# Shaping a minibinder against a glutathione S-transferase family protein

Our target is a glutathione S-transferase family protein from Alphaproteobacteria. The site is mostly helical, with a patch of leucines bordered by loops and by polar and charged side chains.

Here is the target sequence: MSTIIFHSQPMSVYLWTASLVAAEKHVPWTVRVIEPGSDEHRRFNPFAKSPVLEHGAILLYETLAIAHYIDRAFDGPELQPESALDQAEMLRWVSLVNAYMFPTMTNGLAKERLLVPSQGGVPDEALIERSAGEFRHQLGVIDRALASNPFLAGEEISIADCFLFPHLHLASLTPEGADALAHARMASAWLARMRARPSYAATDQLRQKAA

And here is our starting minibinder, 94 residues long: GFTDEEEDELFTFLSENADSMSPDEQRAFFLFHLFLYAHRSGVKKVNKKLMDENYQILKGVLKRFKDAGKLPGEAYEKSLKTLTALHEEVQTAN

Here is the predicted structure of the unmutated complex.
Amino acid sequence: MSTIIFHSQPMSVYLWTASLVAAEKHVPWTVRVIEPGSDEHRRFNPFAKSPVLEHGAILLYETLAIAHYIDRAFDGPELQPESALDQAEMLRWVSLVNAYMFPTMTNGLAKERLLVPSQGGVPDEALIERSAGEFRHQLGVIDRALASNPFLAGEEISIADCFLFPHLHLASLTPEGADALAHARMASAWLARMRARPSYAATDQLRQKAA
Amino acid sequence: GFTDEEEDELFTFLSENADSMSPDEQRAFFLFHLFLYAHRSGVKKVNKKLMDENYQILKGVLKRFKDAGKLPGEAYEKSLKTLTALHEEVQTAN
Repeated sequence: MSTIIFHSQPMSVYLWTASLVAAEKHVPWTVRVIEPGSDEHRRFNPFAKSPVLEHGAILLYETLAIAHYIDRAFDGPELQPESALDQAEMLRWVSLVNAYMFPTMTNGLAKERLLVPSQGGVPDEALIERSAGEFRHQLGVIDRALASNPFLAGEEISIADCFLFPHLHLASLTPEGADALAHARMASAWLARMRARPSYAATDQLRQKAA
Repeated sequence: GFTDEEEDELFTFLSENADSMSPDEQRAFFLFHLFLYAHRSGVKKVNKKLMDENYQILKGVLKRFKDAGKLPGEAYEKSLKTLTALHEEVQTAN
């Protein structure tokens, strides 16, 4: 069996999503560091985004496509529901993460409070304030969804949960995010459940080495 | 000094015990890791003062875990030595 290789910059939220999917499938993987925007990166993905999956002769980019491939190509727990409606719910959440939660939770909170200071920059306080407001609204939506099910698309973990987790987890490390989560009971409980999974321990960026 | 294994052991321990850390302590842990990563990736404008603040918080976390019995004396000394060496790696760079 060929090993899965993720070509990526290290500290990528979408690398984390792909790694969570592999870990939930009990499929081993390695990470090969690729220079963002290099000629090599563009040969793997013409849009120069991370991660790119390599599996034998297969090169595949776009994290949702990668997640779907891993779920279908390998034995292990199913990460996609069977019914058309439940699949639509899963995909709706993936779309919401990519369109709204990534810009708010990661770019508007986590990047400004964690990445910018680590690189000697000054956080954009106005952006953080607006993003905190948007985040509180998003938590309300997440809380309502999780009132009926322990996971976003139903009783079992799915690709949707793997997509949301890195963004919500990183936002929770900011003062604004922690404050908002203190009032979002279902989202906080979900976050604790995700952190309790073996997949979190196996993929936690603070435990991962960049090769 | 330290080895890659010692670094991995420290970060694994802190990550496994994150639920016993406040949000501010968890942020200090994540920022410390980010500063180390930025330095090793060649970033020249690492905020050494902020890294030092996070380092002091993490020393307090290790001491608290020792006092609570989560980090036996020898493991505490090893963890503290590793954390300090990592901090010095960034602080002594230009």

Every structure and every verdict on binding that follows comes from computation, with no experimental measurement behind it.

Let's get oriented. The binder's second helix lays Phe30 against target Leu114, Leu170, Leu173 and Leu206, and continues past target Ser118. Its first helix runs beside target Arg207 and Lys209. We compare each trial with the running best, and every substitution is in the binder.

## Trial 1: Ala18Ile

Ala18Ile is predicted to improve binding. The alanine, in the loop after the first helix, has no lasting contact with the target, whereas isoleucine reaches target Tyr200. Next door, binder Asp19 gains a salt bridge to target Arg195. The larger hydrophobic side chain probably helps anchor this loop, and we carry it forward.

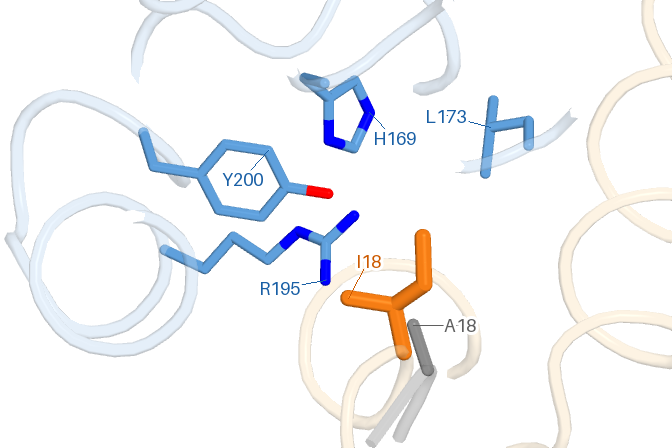
Ala18Ile is shown near target His169, Leu173, Arg195 and Tyr200, with the old side chain gray, the new one orange and target residues blue. These views use one predicted model apiece and draw its polar contacts as dashes; the text counts only contacts that most of the models share.

## Trial 2: Thr12Trp and Gln26Asp

Together, Thr12Trp and Gln26Asp are expected to hurt badly. Beforehand, Thr12 in the first helix only grazes target Arg207, and Gln26 in the second grazes target Leu173 and Arg195. Afterward, the binder cannot be placed reliably, so we have no new contacts to interpret and cannot divide the blame. Neither is kept.

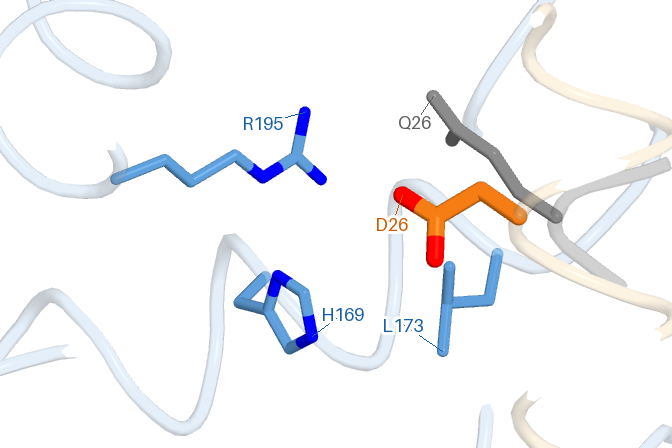
Gln26Asp is shown with target His169, Leu173 and Arg195.

## Trial 3: Glu16Gln

Glu16Gln is predicted to be harmless, though no improvement. Removing this first-helix charge costs a salt bridge to target Arg207, and the glutamine merely brushes target Ala201. Binder Thr12 picks up a hydrogen bond to that same arginine, which may compensate. We stay with Glu16.

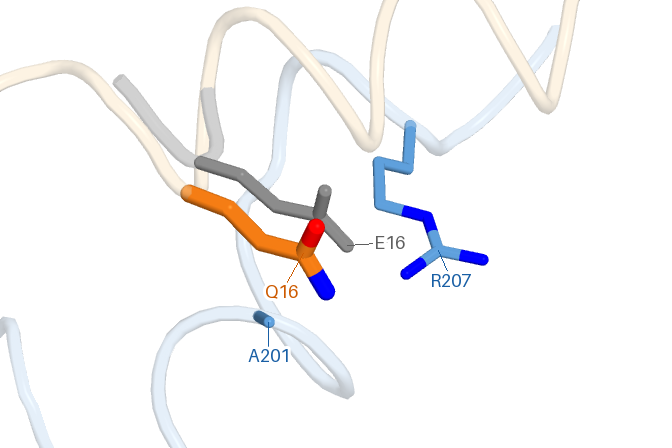
Glu16Gln appears beside target Ala201 and Arg207.

## Trial 4: Phe35Ile

Now take Phe35Ile, in the second helix, which is expected to help greatly. Both side chains rest against target Ser118, so look at the surroundings. Binder Leu34 gains contact with target Leu115, and binder Asn47 forms hydrogen bonds to the backbone of target Pro117 and Ser118. Perhaps removing the bulky ring lets this region settle closer. Ile35 joins the running best.

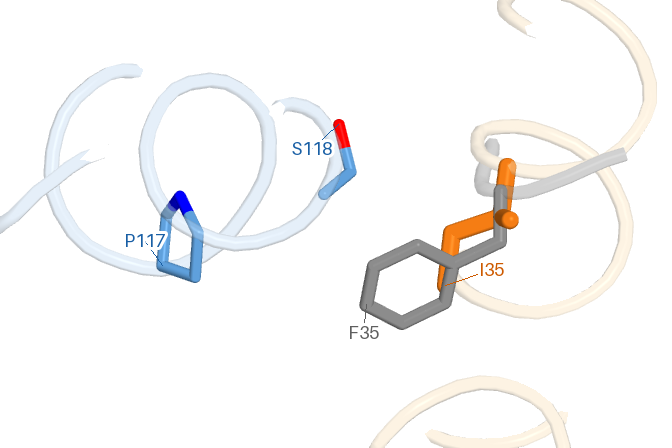
Phe35Ile is drawn with target Pro117 and Ser118.

## Trial 5: Asp19Asn

Back in the first loop, Asp19Asn is predicted to be helpful. Aspartate makes a salt bridge with target Arg195. Asparagine gives that up but still touches the arginine, and it adds packing and a hydrogen bond to the backbone of target Ala192. An amide can donate a hydrogen bond where a carboxylate cannot, which may explain the gain. We keep it.

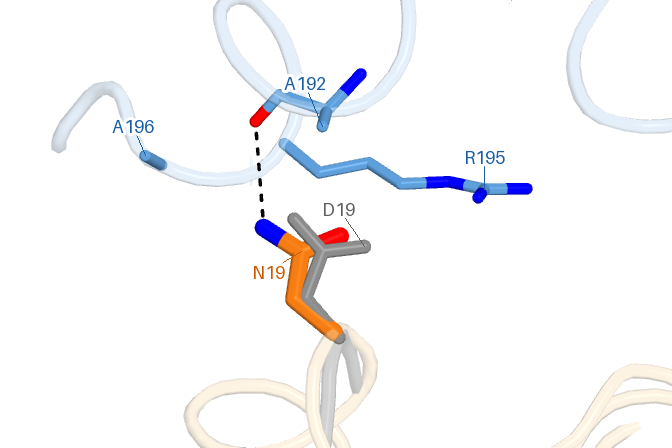
Asp19Asn is shown among target Ala192, Arg195 and Ala196.

## Trial 6: Leu31Met

With Leu31Met, predicted binding is about the same. In the second helix, methionine retains leucine's contact with target Leu114 and also reaches Ser118. However, binder Asn47 loses its hold on that serine, and binder Leu50 leaves target Pro117. Gains and losses seem to cancel, and Leu31 stays.

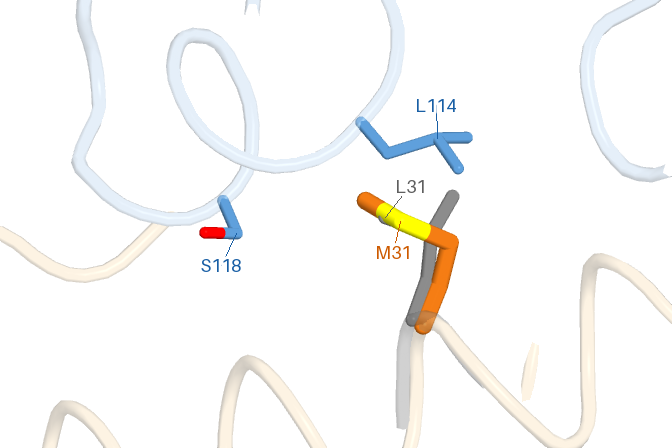
Leu31Met appears with target Leu114 and Ser118.

## Trial 7: Asp8Trp

Asp8Trp is expected neither to help nor to hurt. This first-helix position trades a salt bridge with target Lys209 for packing against target Arg207, while binder Phe30 loses contact with target Leu206. A large ring apparently offers no net advantage at this charged edge, so we retain aspartate.

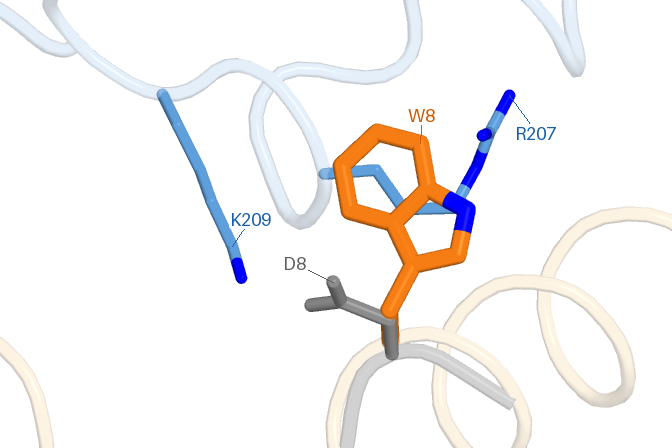
Asp8Trp is drawn beside target Arg207 and Lys209.

## Trial 8: Val46Leu and Asn47Leu

The loop substitutions Val46Leu and Asn47Leu are predicted to impair binding severely. Position 46 only skims the target with either side chain. Leu47 still touches target Ser118, but the asparagine's hydrogen bonds to the backbone of Pro117 and Ser118 are gone. That loss is a plausible cause, although the pair prevents a firm assignment. We drop both.

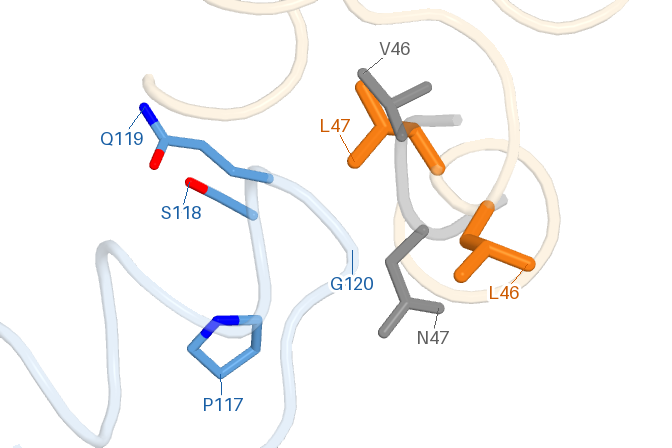
Val46Leu and Asn47Leu are shown with target Pro117, Ser118, Gln119 and Gly120.

## Trial 9: Phe30Tyr

What about Phe30Tyr? It is predicted to be essentially neutral. The second-helix ring still sits against target Leu114, Leu170 and Leu173, and it gains a hydrogen bond to Gln205 while losing contact with Leu206. The polar gain may simply offset the lost packing. Phe30 remains.

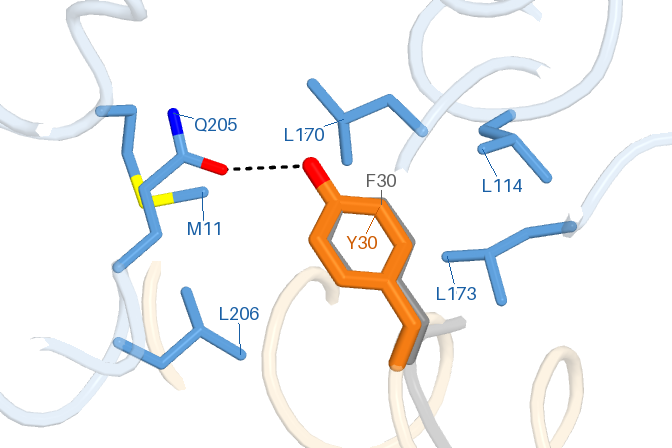
Phe30Tyr appears among target Met11, Leu114, Leu170, Leu173, Gln205 and Leu206.

## Trial 10: Ala38Leu and Leu58Val

Combining Ala38Leu with Leu58Val is expected to help. In the second helix, alanine hardly reaches target Gln119, whereas leucine fits against Leu115, Ser118 and Gln119. Position 58, in the third helix, makes no consistent target contact before or after. Filling space at 38 is the likelier explanation, but neither substitution is tested alone. Both enter the running best.

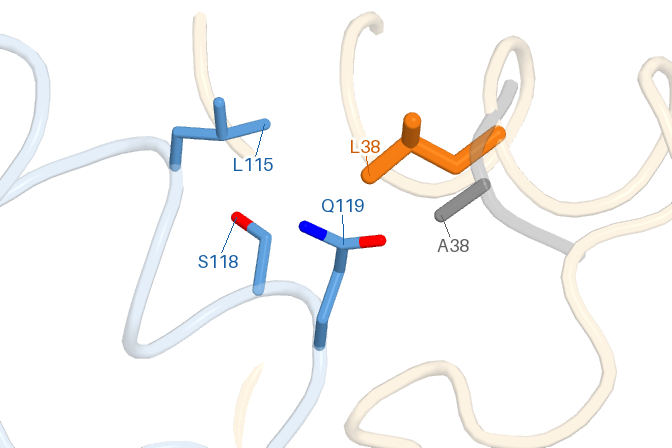
Ala38Leu is shown with target Leu115, Ser118 and Gln119.

## Trial 11: Leu31Met and Tyr37Phe

Pairing Leu31Met with Tyr37Phe, both in the second helix, is predicted to be harmless but no better. Position 31 touches target Leu114 either way. Phe37 preserves tyrosine's contacts with target Met11 and Leu206 and adds Pro10, suggesting that the ring matters more than its hydroxyl. The running best is unchanged.

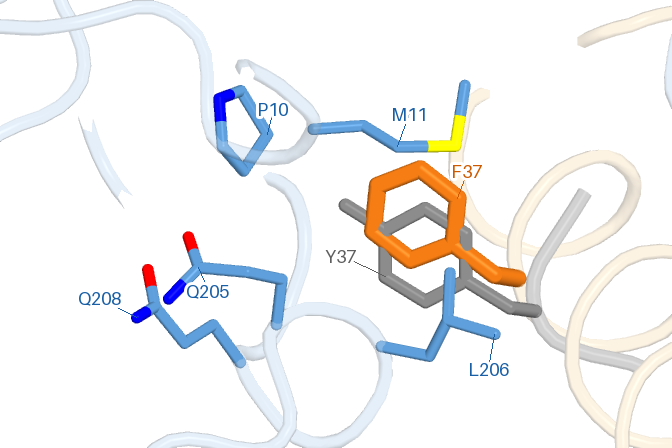
Tyr37Phe is drawn with target Pro10, Met11, Gln205, Leu206 and Gln208.

## Trial 12: Asn19Ser and Leu34Gln

Asn19Ser with Leu34Gln is predicted to be harmful. In the loop, the shorter serine loses the hydrogen bond to target Ala192. In the second helix, glutamine forms hydrogen bonds to target Ser118 and the Leu115 backbone, but gives up leucine's packing with Met11 and Leu206. The new bonds may be poor payment for that hydrophobic contact, though either substitution could be responsible. We take neither.

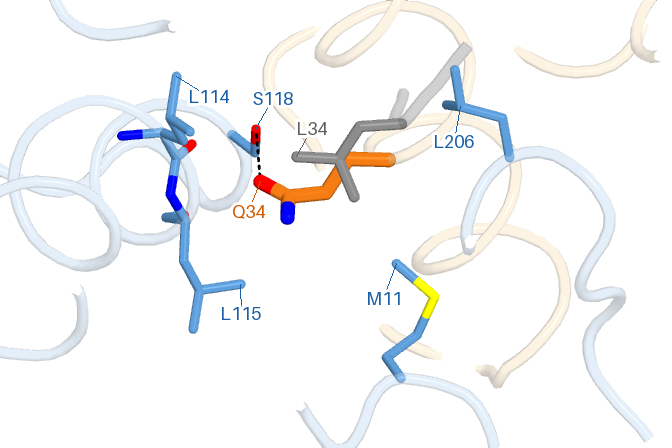
Leu34Gln appears among target Met11, Leu114, Leu115, Ser118 and Leu206.

## Trial 13: His33Tyr

Little change is expected from His33Tyr. The second-helix histidine touches target Leu206 and Arg207 and forms a hydrogen bond to the Leu206 backbone; tyrosine keeps only the Leu206 packing. Binder Phe11 gains contacts with target Asp204 and Leu206, perhaps making up the difference. We keep histidine.

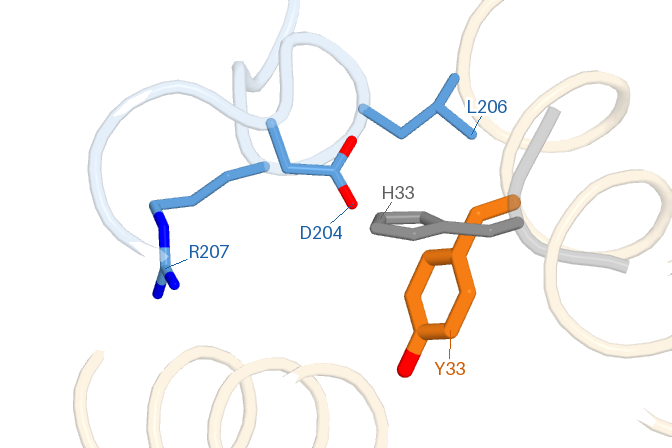
His33Tyr is shown beside target Asp204, Leu206 and Arg207.

## Trial 14: Phe11Tyr and Asn47Tyr

Phe11Tyr and Asn47Tyr together are predicted to impair binding. In the first helix, Tyr11 keeps the contact with target Arg207 and adds others, including a hydrogen bond to Asp204. In the loop, Tyr47 retains the backbone bond to target Ser118 but loses the packing there and the bond to Pro117. Binder His33 also loses its bond to target Leu206. These losses may outweigh the gains, though we cannot single out one substitution. Both are set aside.

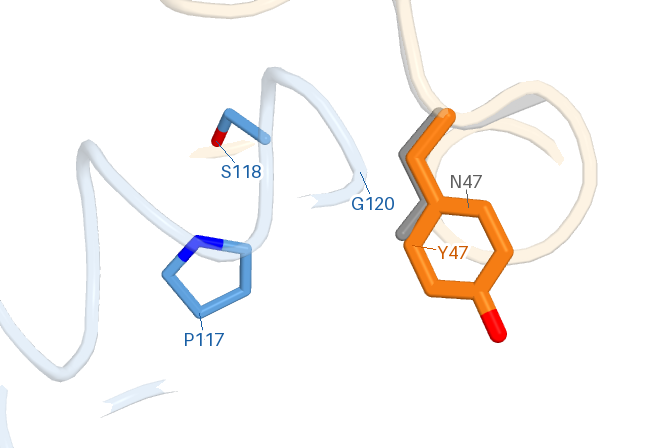
Asn47Tyr is drawn with target Pro117, Ser118 and Gly120.

## Trial 15: Thr12Trp and Asn19Tyr

Thr12Trp plus Asn19Tyr is expected to hurt a great deal. Tryptophan replaces the first helix's threonine hydrogen bond to target Arg207 with packing against Ala201, Ala202 and Arg207, and binder Asp8 loses its bonds to that arginine. In the loop, Tyr19 abandons target Ala192 and finds no stable partner. Bulk may be disrupting both polar anchors, but their shares are unresolved. We keep neither.

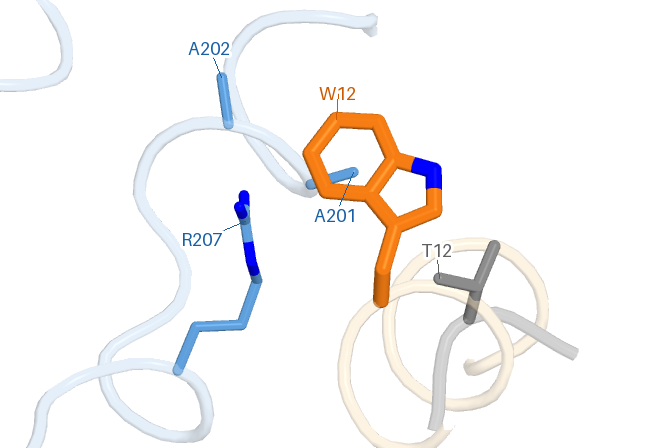
Thr12Trp appears with target Ala201, Ala202 and Arg207.

## The overall best design

Our best design carries Ala18Ile, Asp19Asn, Phe35Ile, Ala38Leu and Leu58Val. It is predicted to bind far better than the start, and its interface is modelled with confidence.

Here is its sequence: GFTDEEEDELFTFLSENINSMSPDEQRAFFLFHLILYLHRSGVKKVNKKLMDENYQIVKGVLKRFKDAGKLPGEAYEKSLKTLTALHEEVQTAN

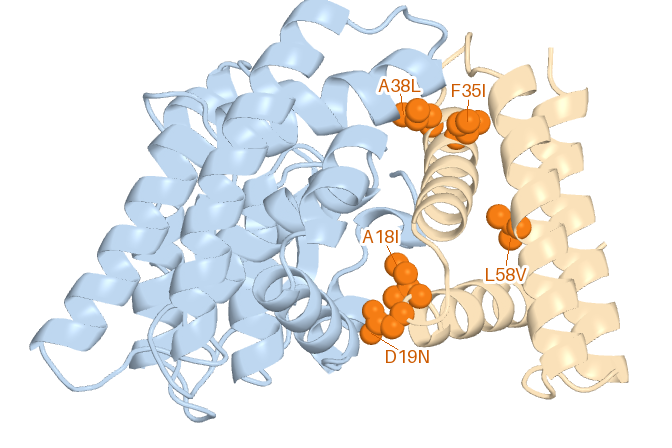
The whole final complex is shown with the target pale blue, the binder pale orange and the side chains that differ from the start as orange spheres.

## What this target wants

So what do the predictions favor? First, a largely hydrophobic second helix against the target's leucines: an aromatic ring at binder position 30, leucine or methionine at 31, leucine at 34 and a ring at 37. Isoleucine is strongly preferred to phenylalanine at 35, and leucine probably suits 38 better than alanine. Binder Arg27 adds packing and a hydrogen bond to the target's Leu173 backbone, though no trial varies it.

Second, they favor loops anchored on either side of that helix, with hydrophobic Ile18 against target Tyr200, and asparagines at 19 and 47 bonding to the target's backbone. The first helix's salt bridges look more negotiable, since removing the charge at either 8 or 16 changes little.

Finally, the predictions caution against replacing those asparagines, or placing tryptophan at 12, aspartate at 26 or glutamine at 34. Those warnings come from paired substitutions, so each is provisional. And judge any new contact by what the rest of the interface gives up to make it.